# How a minibinder meets the strands of a DUF961 protein

The starting design was a 94-residue minibinder that sat with its own beta strands paired against those of its target, a DUF961 domain-containing protein from Eubacteriales. Every structure and binding outcome described here comes from computational prediction, and none was measured.

Target sequence: MSKLVGFRRFTSKKNGKDYCVAEVVTPFNQRELNAGAVGSKTEQVFMPENQYDLLKTSDIGKELQFDYELSGGRAYLVNVTVK

Starting binder sequence: GRVLNASDARFLSFRTDEGHRVFLDRRTFELYIAYEPGLPPLPPDRASVRRLLRRVVENAGLVNANLELEIDGHRVRATVDGDRTIDLDIRPPQ

A model of the two together, with the target as the first chain:
Amino acid sequence: MSKLVGFRRFTSKKNGKDYCVAEVVTPFNQRELNAGAVGSKTEQVFMPENQYDLLKTSDIGKELQFDYELSGGRAYLVNVTVK
Amino acid sequence: GRVLNASDARFLSFRTDEGHRVFLDRRTFELYIAYEPGLPPLPPDRASVRRLLRRVVENAGLVNANLELEIDGHRVRATVDGDRTIDLDIRPPQ
């Protein structure tokens, strides 16, 4: 249950590629809570290339759903849905 | 390839110190790493891999488990005993 608090586009100087990053607030998991975590953590999520235009200003504060495809010991973020 | 969302109860997920998301399948103990293009790759050396797997073991409360994953083409197998001691076998890319 990740809440969108910001997003930005930028071009990486290392490879010249364009990226879109979502800034989200996400709850701690149960192990983190048991270890004394309080509140929520912040995360940056790189958006799928075909969804760089998905997020709008009106989506700030909405929940994002992240769908991953699992294959060959790897996970790939394949879809983001704004709730 | 199976599709899941990050809140699927079958999977425990967390981020590495480098920022990559890790999924642990709670039924099979298979690990999946979501590499993100703006983050440095996970290093495959023994110390770095042990640090990653200690985070997994701690986050999931694992004992008496076998873990498998791939890091930068290196095949990693780990055995976690009842005291949460991790025994690693890391094989380089073919």
């Amino acid at each position: 249950m990740s809440k969108l608090v910001g997003f930005r586009r930028f071009t990486s100087k290392k490879n010249g590629k364009d990226y879109c990053v979502a800034e989200v607030v996400t709850p701690f998991n149960q192990r983190e809570l048991n270890a004394g975590a309080v509140g929520s953590k912040t995360e940056q999520v790189f958006m799928p290339e075909n969804q760089y235009d998905l997020l709008k200003t009106s989506d700030i504060g909405k929940e994002l759903q992240f769908d991953y495809e699992l294959s060959g010991g790897r996970a790939y973020l394949v879809n983001v849905t704004v709730k | 390839g199976r599709v899941l969302n990050a809140s699927d109860a079958r999977f425990l997920s967390f981020r590495t110190d480098e920022g990559h998301r890790v999924f642990l399948d709670r039924r099979t103990f298979e690990l999946y790493i979501a590499y993100e293009p703006g983050l440095p790759p996970l290093p495959p050396d023994r110390a770095s891999v042990r640090r990653l797997l200690r985070r997994v073991v701690e986050n999931a409360g694992l004992v008496n488990a076998n873990l498998e994953l791939e890091i930068d083409g290196h095949r990693v197998r780990a055995t976690v005993d009842g005291d949460r001691t991790i025994d690693l076998d890391i094989r380089p890319p073919q």

On and just beyond the binder's first strand, R2, L4 and A6 made backbone hydrogen bonds with target L70, Y68 and F66, respectively. On its fourth strand, I33 paired with target A75. Binder side chains L4, F11, F23, Y32 and A34 covered a largely hydrophobic patch formed by target Y68, L70 and A75. Elsewhere, binder R15 and R21 formed salt bridges with target E43, and the binder loop carrying E36 and P37 rested against target F46 and Y19.

Each candidate added one mutation to the current lead, the best design up to that point, and was compared with it.

## The binder's sheet and helix

The first candidate, E30->R on the binder's fourth strand, ranked far higher than the starting design. Neither side chain kept a steady contact with the target, so direct contacts did not explain the gain. Further along, binder I33 and A34 gained backbone hydrogen bonds to target R74, and binder Y35 met target Y76, while A34 lost its packing against target Y68 and A75. The charge reversal may have acted indirectly, through the seating of this strand. This candidate became the current lead.

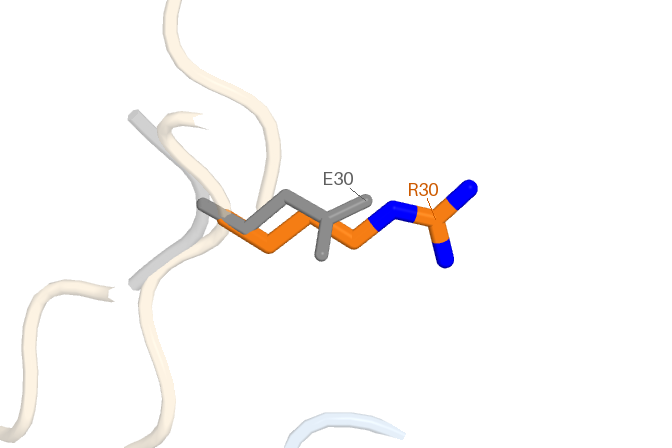
E30->R, with the old side chain in gray and the new one in orange; target residues, blue in these close-ups, are too distant to appear here. Only one of the repeated predictions is pictured each time, with dashes for its possible hydrogen bonds; a bond that most other predictions lack is treated as absent in the text.

With F23->V on the third strand, predicted affinity decreased sharply. The phenylalanine had lain against target Y68 and A75, whereas valine only grazed A75. Binder R21 gained a hydrogen bond to target Y68, but the backbone bonds to target R74 disappeared. Although hydrophobic, valine was probably too short to fill the ring's space.

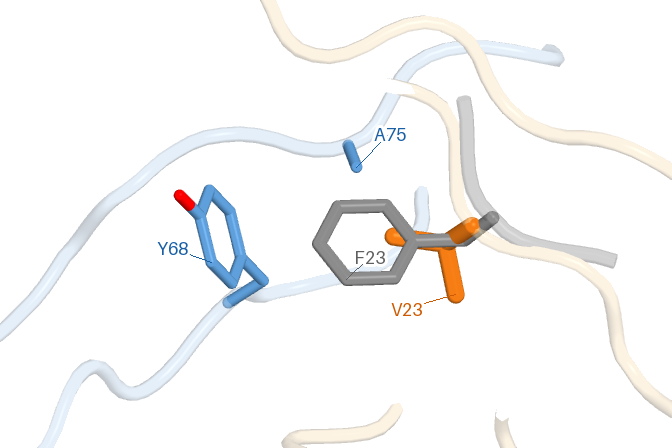
F23->V beside target Y68 and A75.

In the binder's helix, R55->E made the modelled interaction stronger. The arginine had found no lasting partner on the target, while glutamate lay against target R31 and formed a salt bridge with it. Binder D17 also gained a salt bridge to R31, though it came near the like-charged target E32. Placing a negative charge by a target arginine plausibly accounted for the gain, and the mutation joined R30 in the current lead.

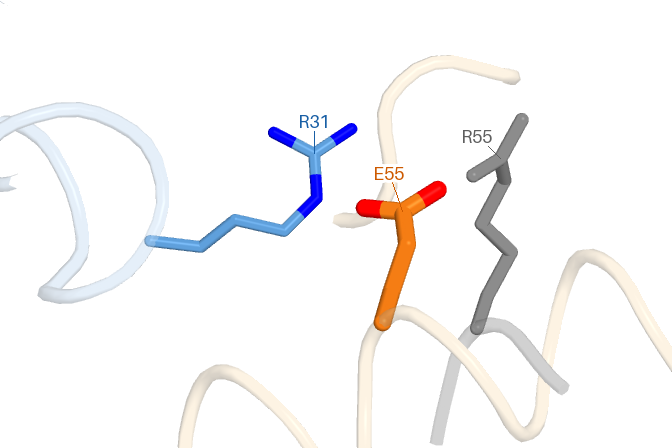
R55->E with target R31.

F23->R put a charged residue on the third strand, and its predicted effect was strongly negative. Phenylalanine had covered target Y68 and A75, but the arginine variant could not be placed reliably on the target, leaving no new contacts to interpret. The cost of burying a charge against a hydrophobic patch is a likely reason.

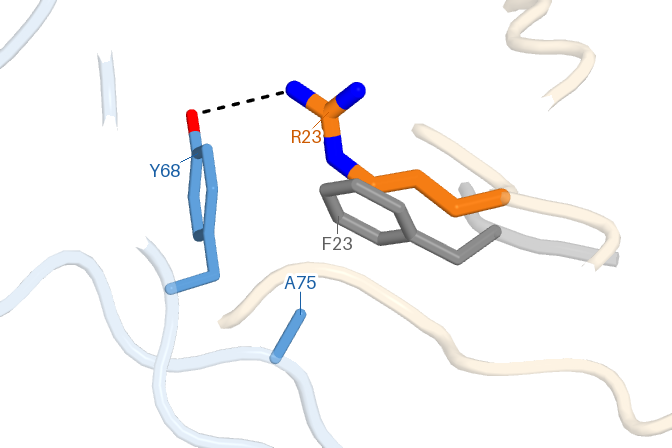
F23->R shown with target Y68 and A75.

The candidate carrying F14->H, on the second strand, was inferior by the score. Both rings only brushed target N29, but other contacts changed: binder E58 lost a salt bridge with target R31, and binder N59 lost contact with N29. Phenylalanine may have helped hold the helix in position, a job the more polar histidine could have done less well.

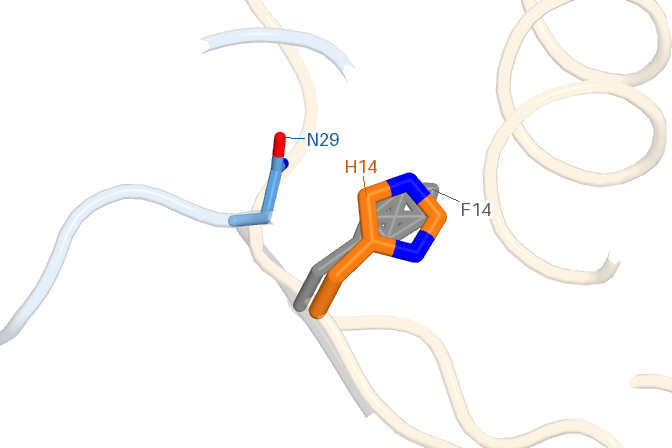
F14->H near target N29.

Predicted affinity decreased with A34->S on the fourth strand. In the current lead, alanine touched target A75 and its backbone bonded to target R74, while serine was left with only a faint contact to A75. A new backbone pairing between binder I33 and target G73 did not compensate. A plain methyl group seemed to suit this nonpolar spot better than a side chain bearing a hydroxyl.

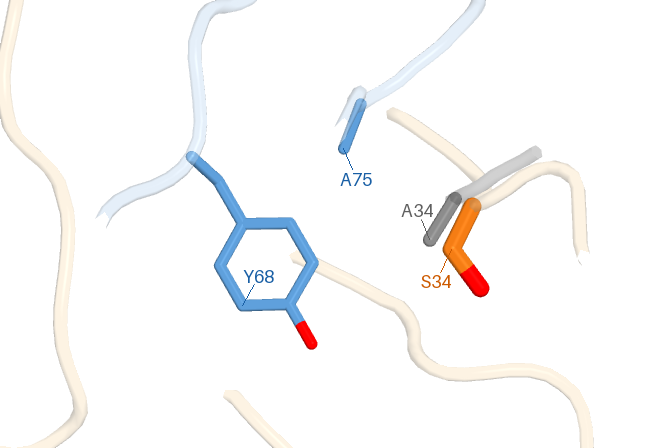
A34->S alongside target Y68 and A75.

Back on the helix, E55->Y weakened the modelled interaction. Tyrosine gave up the glutamate's packing and salt bridge with target R31 and found no stable contact of its own. The bridge from binder D17 to R31 went too. Since neither arginine nor tyrosine engaged R31 from this position, the negative charge was probably what mattered.

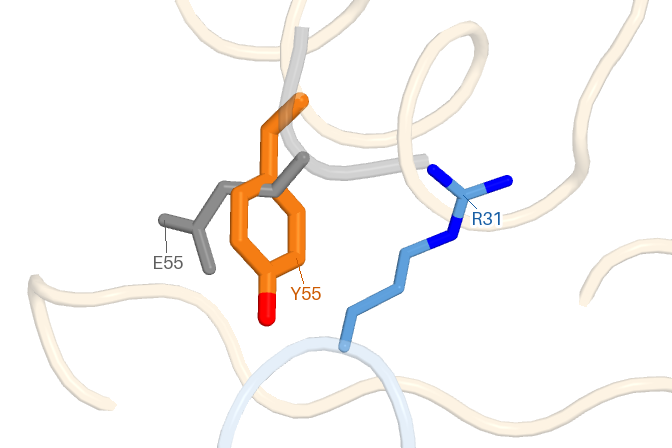
E55->Y next to target R31.

## The pairing strands and the adjoining loop

L4->I, on the first strand, was superior by the score. Isoleucine kept the leucine's backbone pairing with target Y68 and its contact with target L70, and it added packing against Y68. Binder A6 also settled against target F66 and Y68. Isoleucine branches close to the backbone and favors strand geometry, which may have improved the fit along this edge. The current lead now carried I4 as well as R30 and E55.

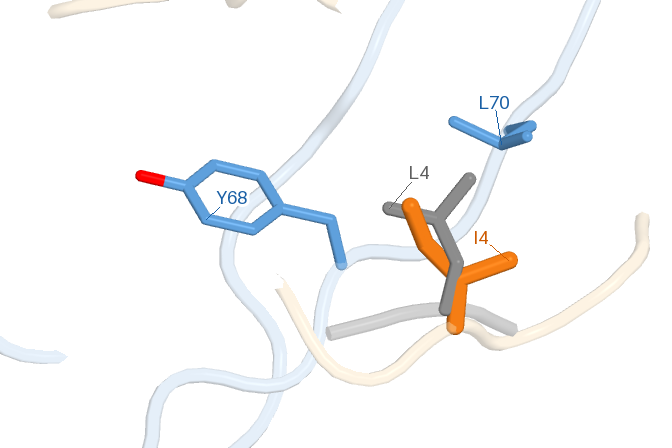
L4->I with target Y68 and L70.

Shortening an acidic loop residue with E36->D left predicted affinity about the same. The glutamate had no persistent target contact in the current lead, and aspartate only skimmed target F46 and R74. Several contacts shifted elsewhere, including the loss of binder A6's pairing with target F66, with no clear net effect. The mutation was not kept.

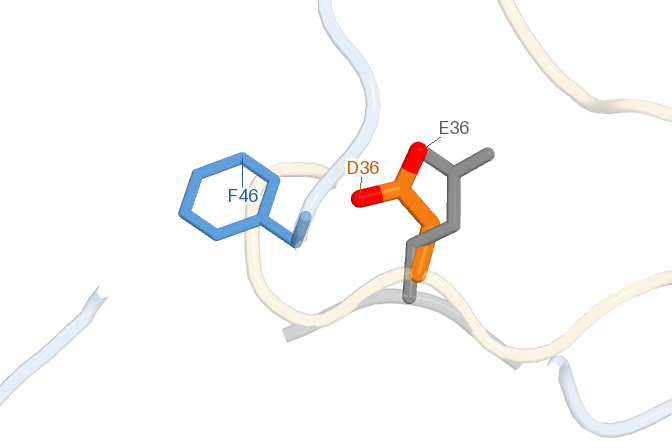
E36->D near target F46.

The I4->Y candidate ranked lower than the current lead. Isoleucine had paired with target Y68 and nestled against Y68 and L70, but tyrosine lay against target Q65 and D67 instead. Binder R2 traded its backbone bond with target L70 for salt bridges to target D67 and E69. The bulky ring apparently did not fit the original site and displaced the first strand from its pairing.

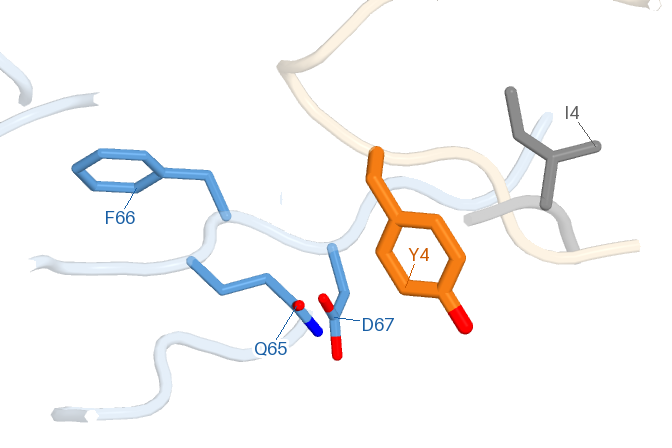
I4->Y with target Q65, F66 and D67, the old binder laid onto the new pose.

On the fourth strand, Y32->Q had a negative predicted effect. Glutamine reached the same target residues as tyrosine, namely L70, G73 and R74, yet binder I33 and A34 lost their backbone bonds to R74. A broad, rigid ring probably supported this stretch better than a flexible polar chain, even with the same neighbors.

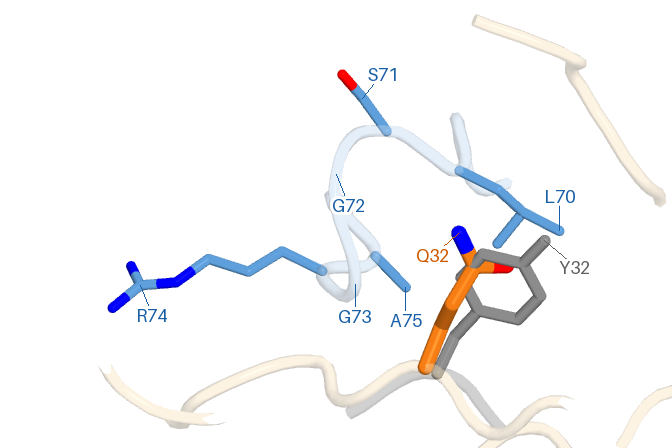
Y32->Q against the target segment from L70 to A75.

## Around the rim

Binder mutation E70->L, on the fifth strand, made no real difference to the ranking. Glutamate had lightly touched target G72 and G73, and leucine made firmer contact with G72. A glycine loop offers little surface for a hydrophobic side chain to bury, which may be why the closer contact brought no benefit. The current lead retained E70.

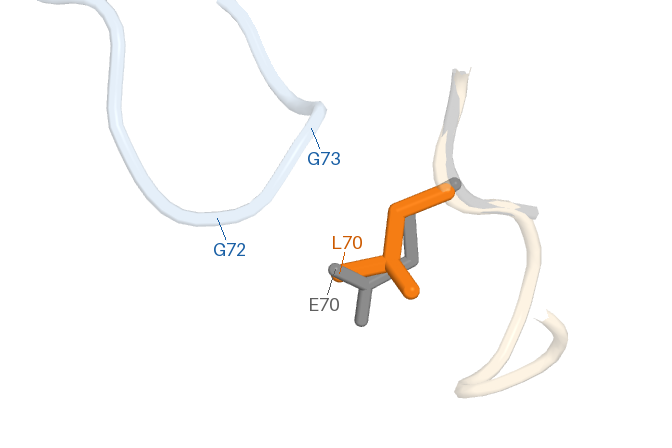
Binder E70->L by target G72 and G73.

The modelled interaction held about steady with R15->K on the second strand. The arginine's salt bridge with target E43 gave way to a hydrogen bond from lysine to the backbone of target Q44, and binder E36 gained contact with target F46. These exchanges seemed to balance out, and R15 stayed.

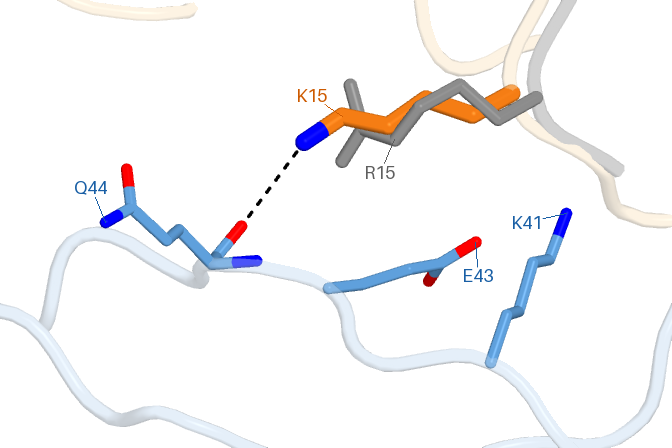
R15->K among target K41, E43 and Q44.

N5->S on the first strand was roughly neutral by the score and was not carried forward. Asparagine had rested against target Q65, whereas serine made only glancing contact with target Q65, F66 and D67. This suggested that the asparagine's packing contributed little.

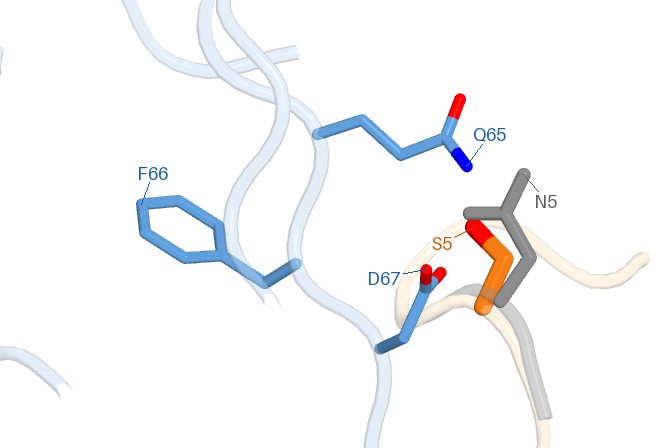
N5->S opposite target Q65, F66 and D67.

With E36->P in the loop, predicted affinity was essentially unchanged. Proline just reached target F46, where glutamate had no steady hold. Nearby, the backbone bonds from binder I33 and A34 to target R74, and from binder Y35 to target A75, were lost, while Y35 gained packing against R74. The contacts did not make clear why those losses cost so little. E36 remained in the current lead.

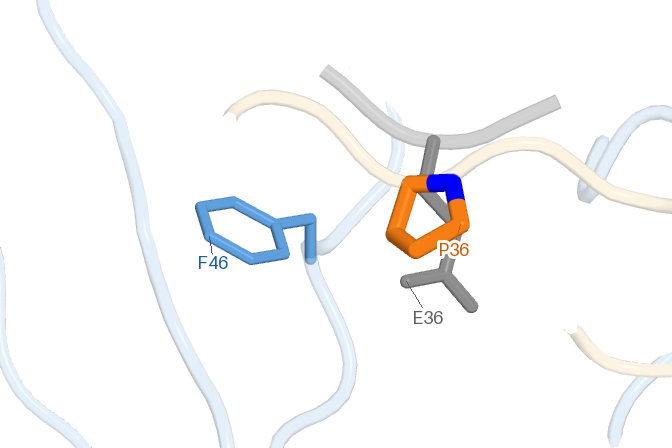
E36->P beside target F46.

## Across the binder's strands

The L88->I candidate, altered on the seventh strand, ranked about level with the current lead. Neither residue had a sustained contact with the target, consistent with a conservative swap away from the interface. It was not adopted.

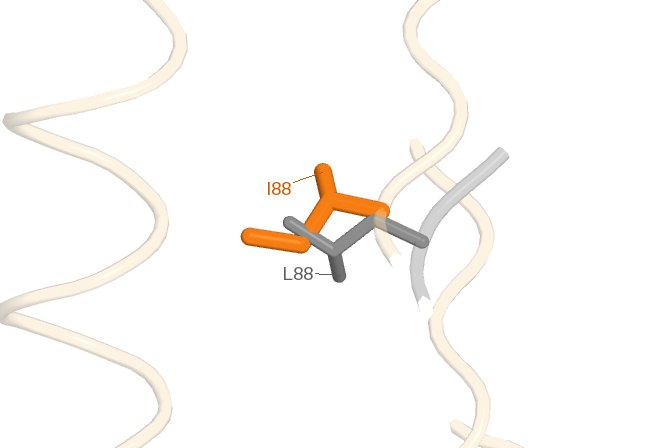
L88->I, with no target residue close enough to be drawn.

R30->P on the fourth strand made the modelled interaction much weaker. Arginine had only brushed target G72 and G73, and proline made no stable contact. Binder A34 lost its backbone bond to target R74, while binder F14 and E58 lost packing against target N29 and R31, respectively. Proline lacks a backbone amide hydrogen and fits poorly in strands, so it may have distorted the sheet that presented these residues.

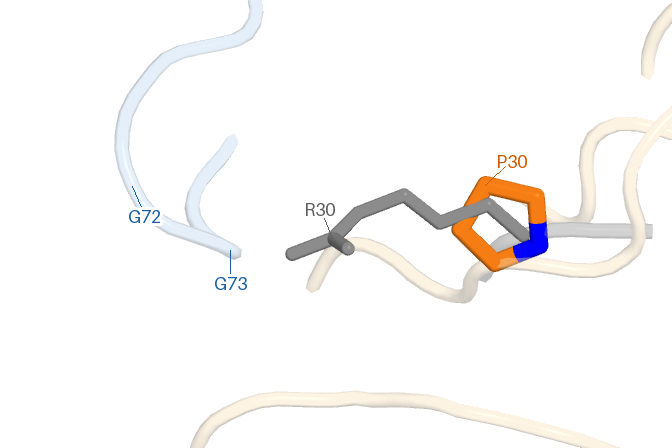
R30->P near target G72 and G73.

Predicted affinity decreased steeply with F11->L on the second strand. Phenylalanine had pressed against target L70, but leucine no longer held any target contact, and binder N59 also lost its packing against target N29. The smaller side chain probably lacked the reach to cover this part of the hydrophobic patch.

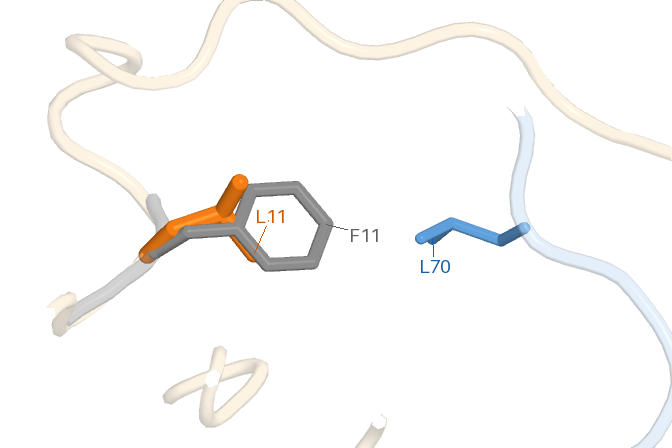
F11->L with target L70.

## The interface as a whole

The best design overall was L4->I + E30->R + R55->E. It ranked far higher than the starting design, and its interface was predicted with confidence.

Final binder sequence: GRVINASDARFLSFRTDEGHRVFLDRRTFRLYIAYEPGLPPLPPDRASVRRLLREVVENAGLVNANLELEIDGHRVRATVDGDRTIDLDIRPPQ

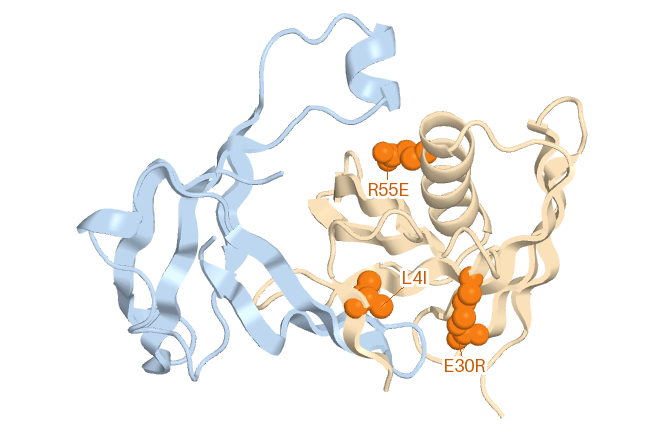
The whole final complex, with the target in pale blue, the binder in pale orange and the side chains that differ from the start as orange spheres.

The predictions favored a binder that paired its backbone with target F66, Y68 and L70 on one side and with target G73 and A75 on the other, while covering the Y68, L70 and A75 patch with well-fitted side chains. That meant aromatic rings at binder positions 11, 23 and 32, isoleucine at position 4 and a small, nonpolar alanine at position 34.

Around that core, they favored glutamate at binder position 55, facing target R31. Arginine at binder position 30 and phenylalanine at 14 were also preferred, probably for indirect reasons. Binder positions 5, 15, 36, 70 and 88 tolerated the substitutions tried without a clear gain.

The binder changes to avoid, by these predictions, were smaller aliphatic residues at 11 or 23, a charge at 23, more polar replacements at 14, 32 or 34, a bulky ring at 4, loss of the acid at 55, and proline in the strand at 30.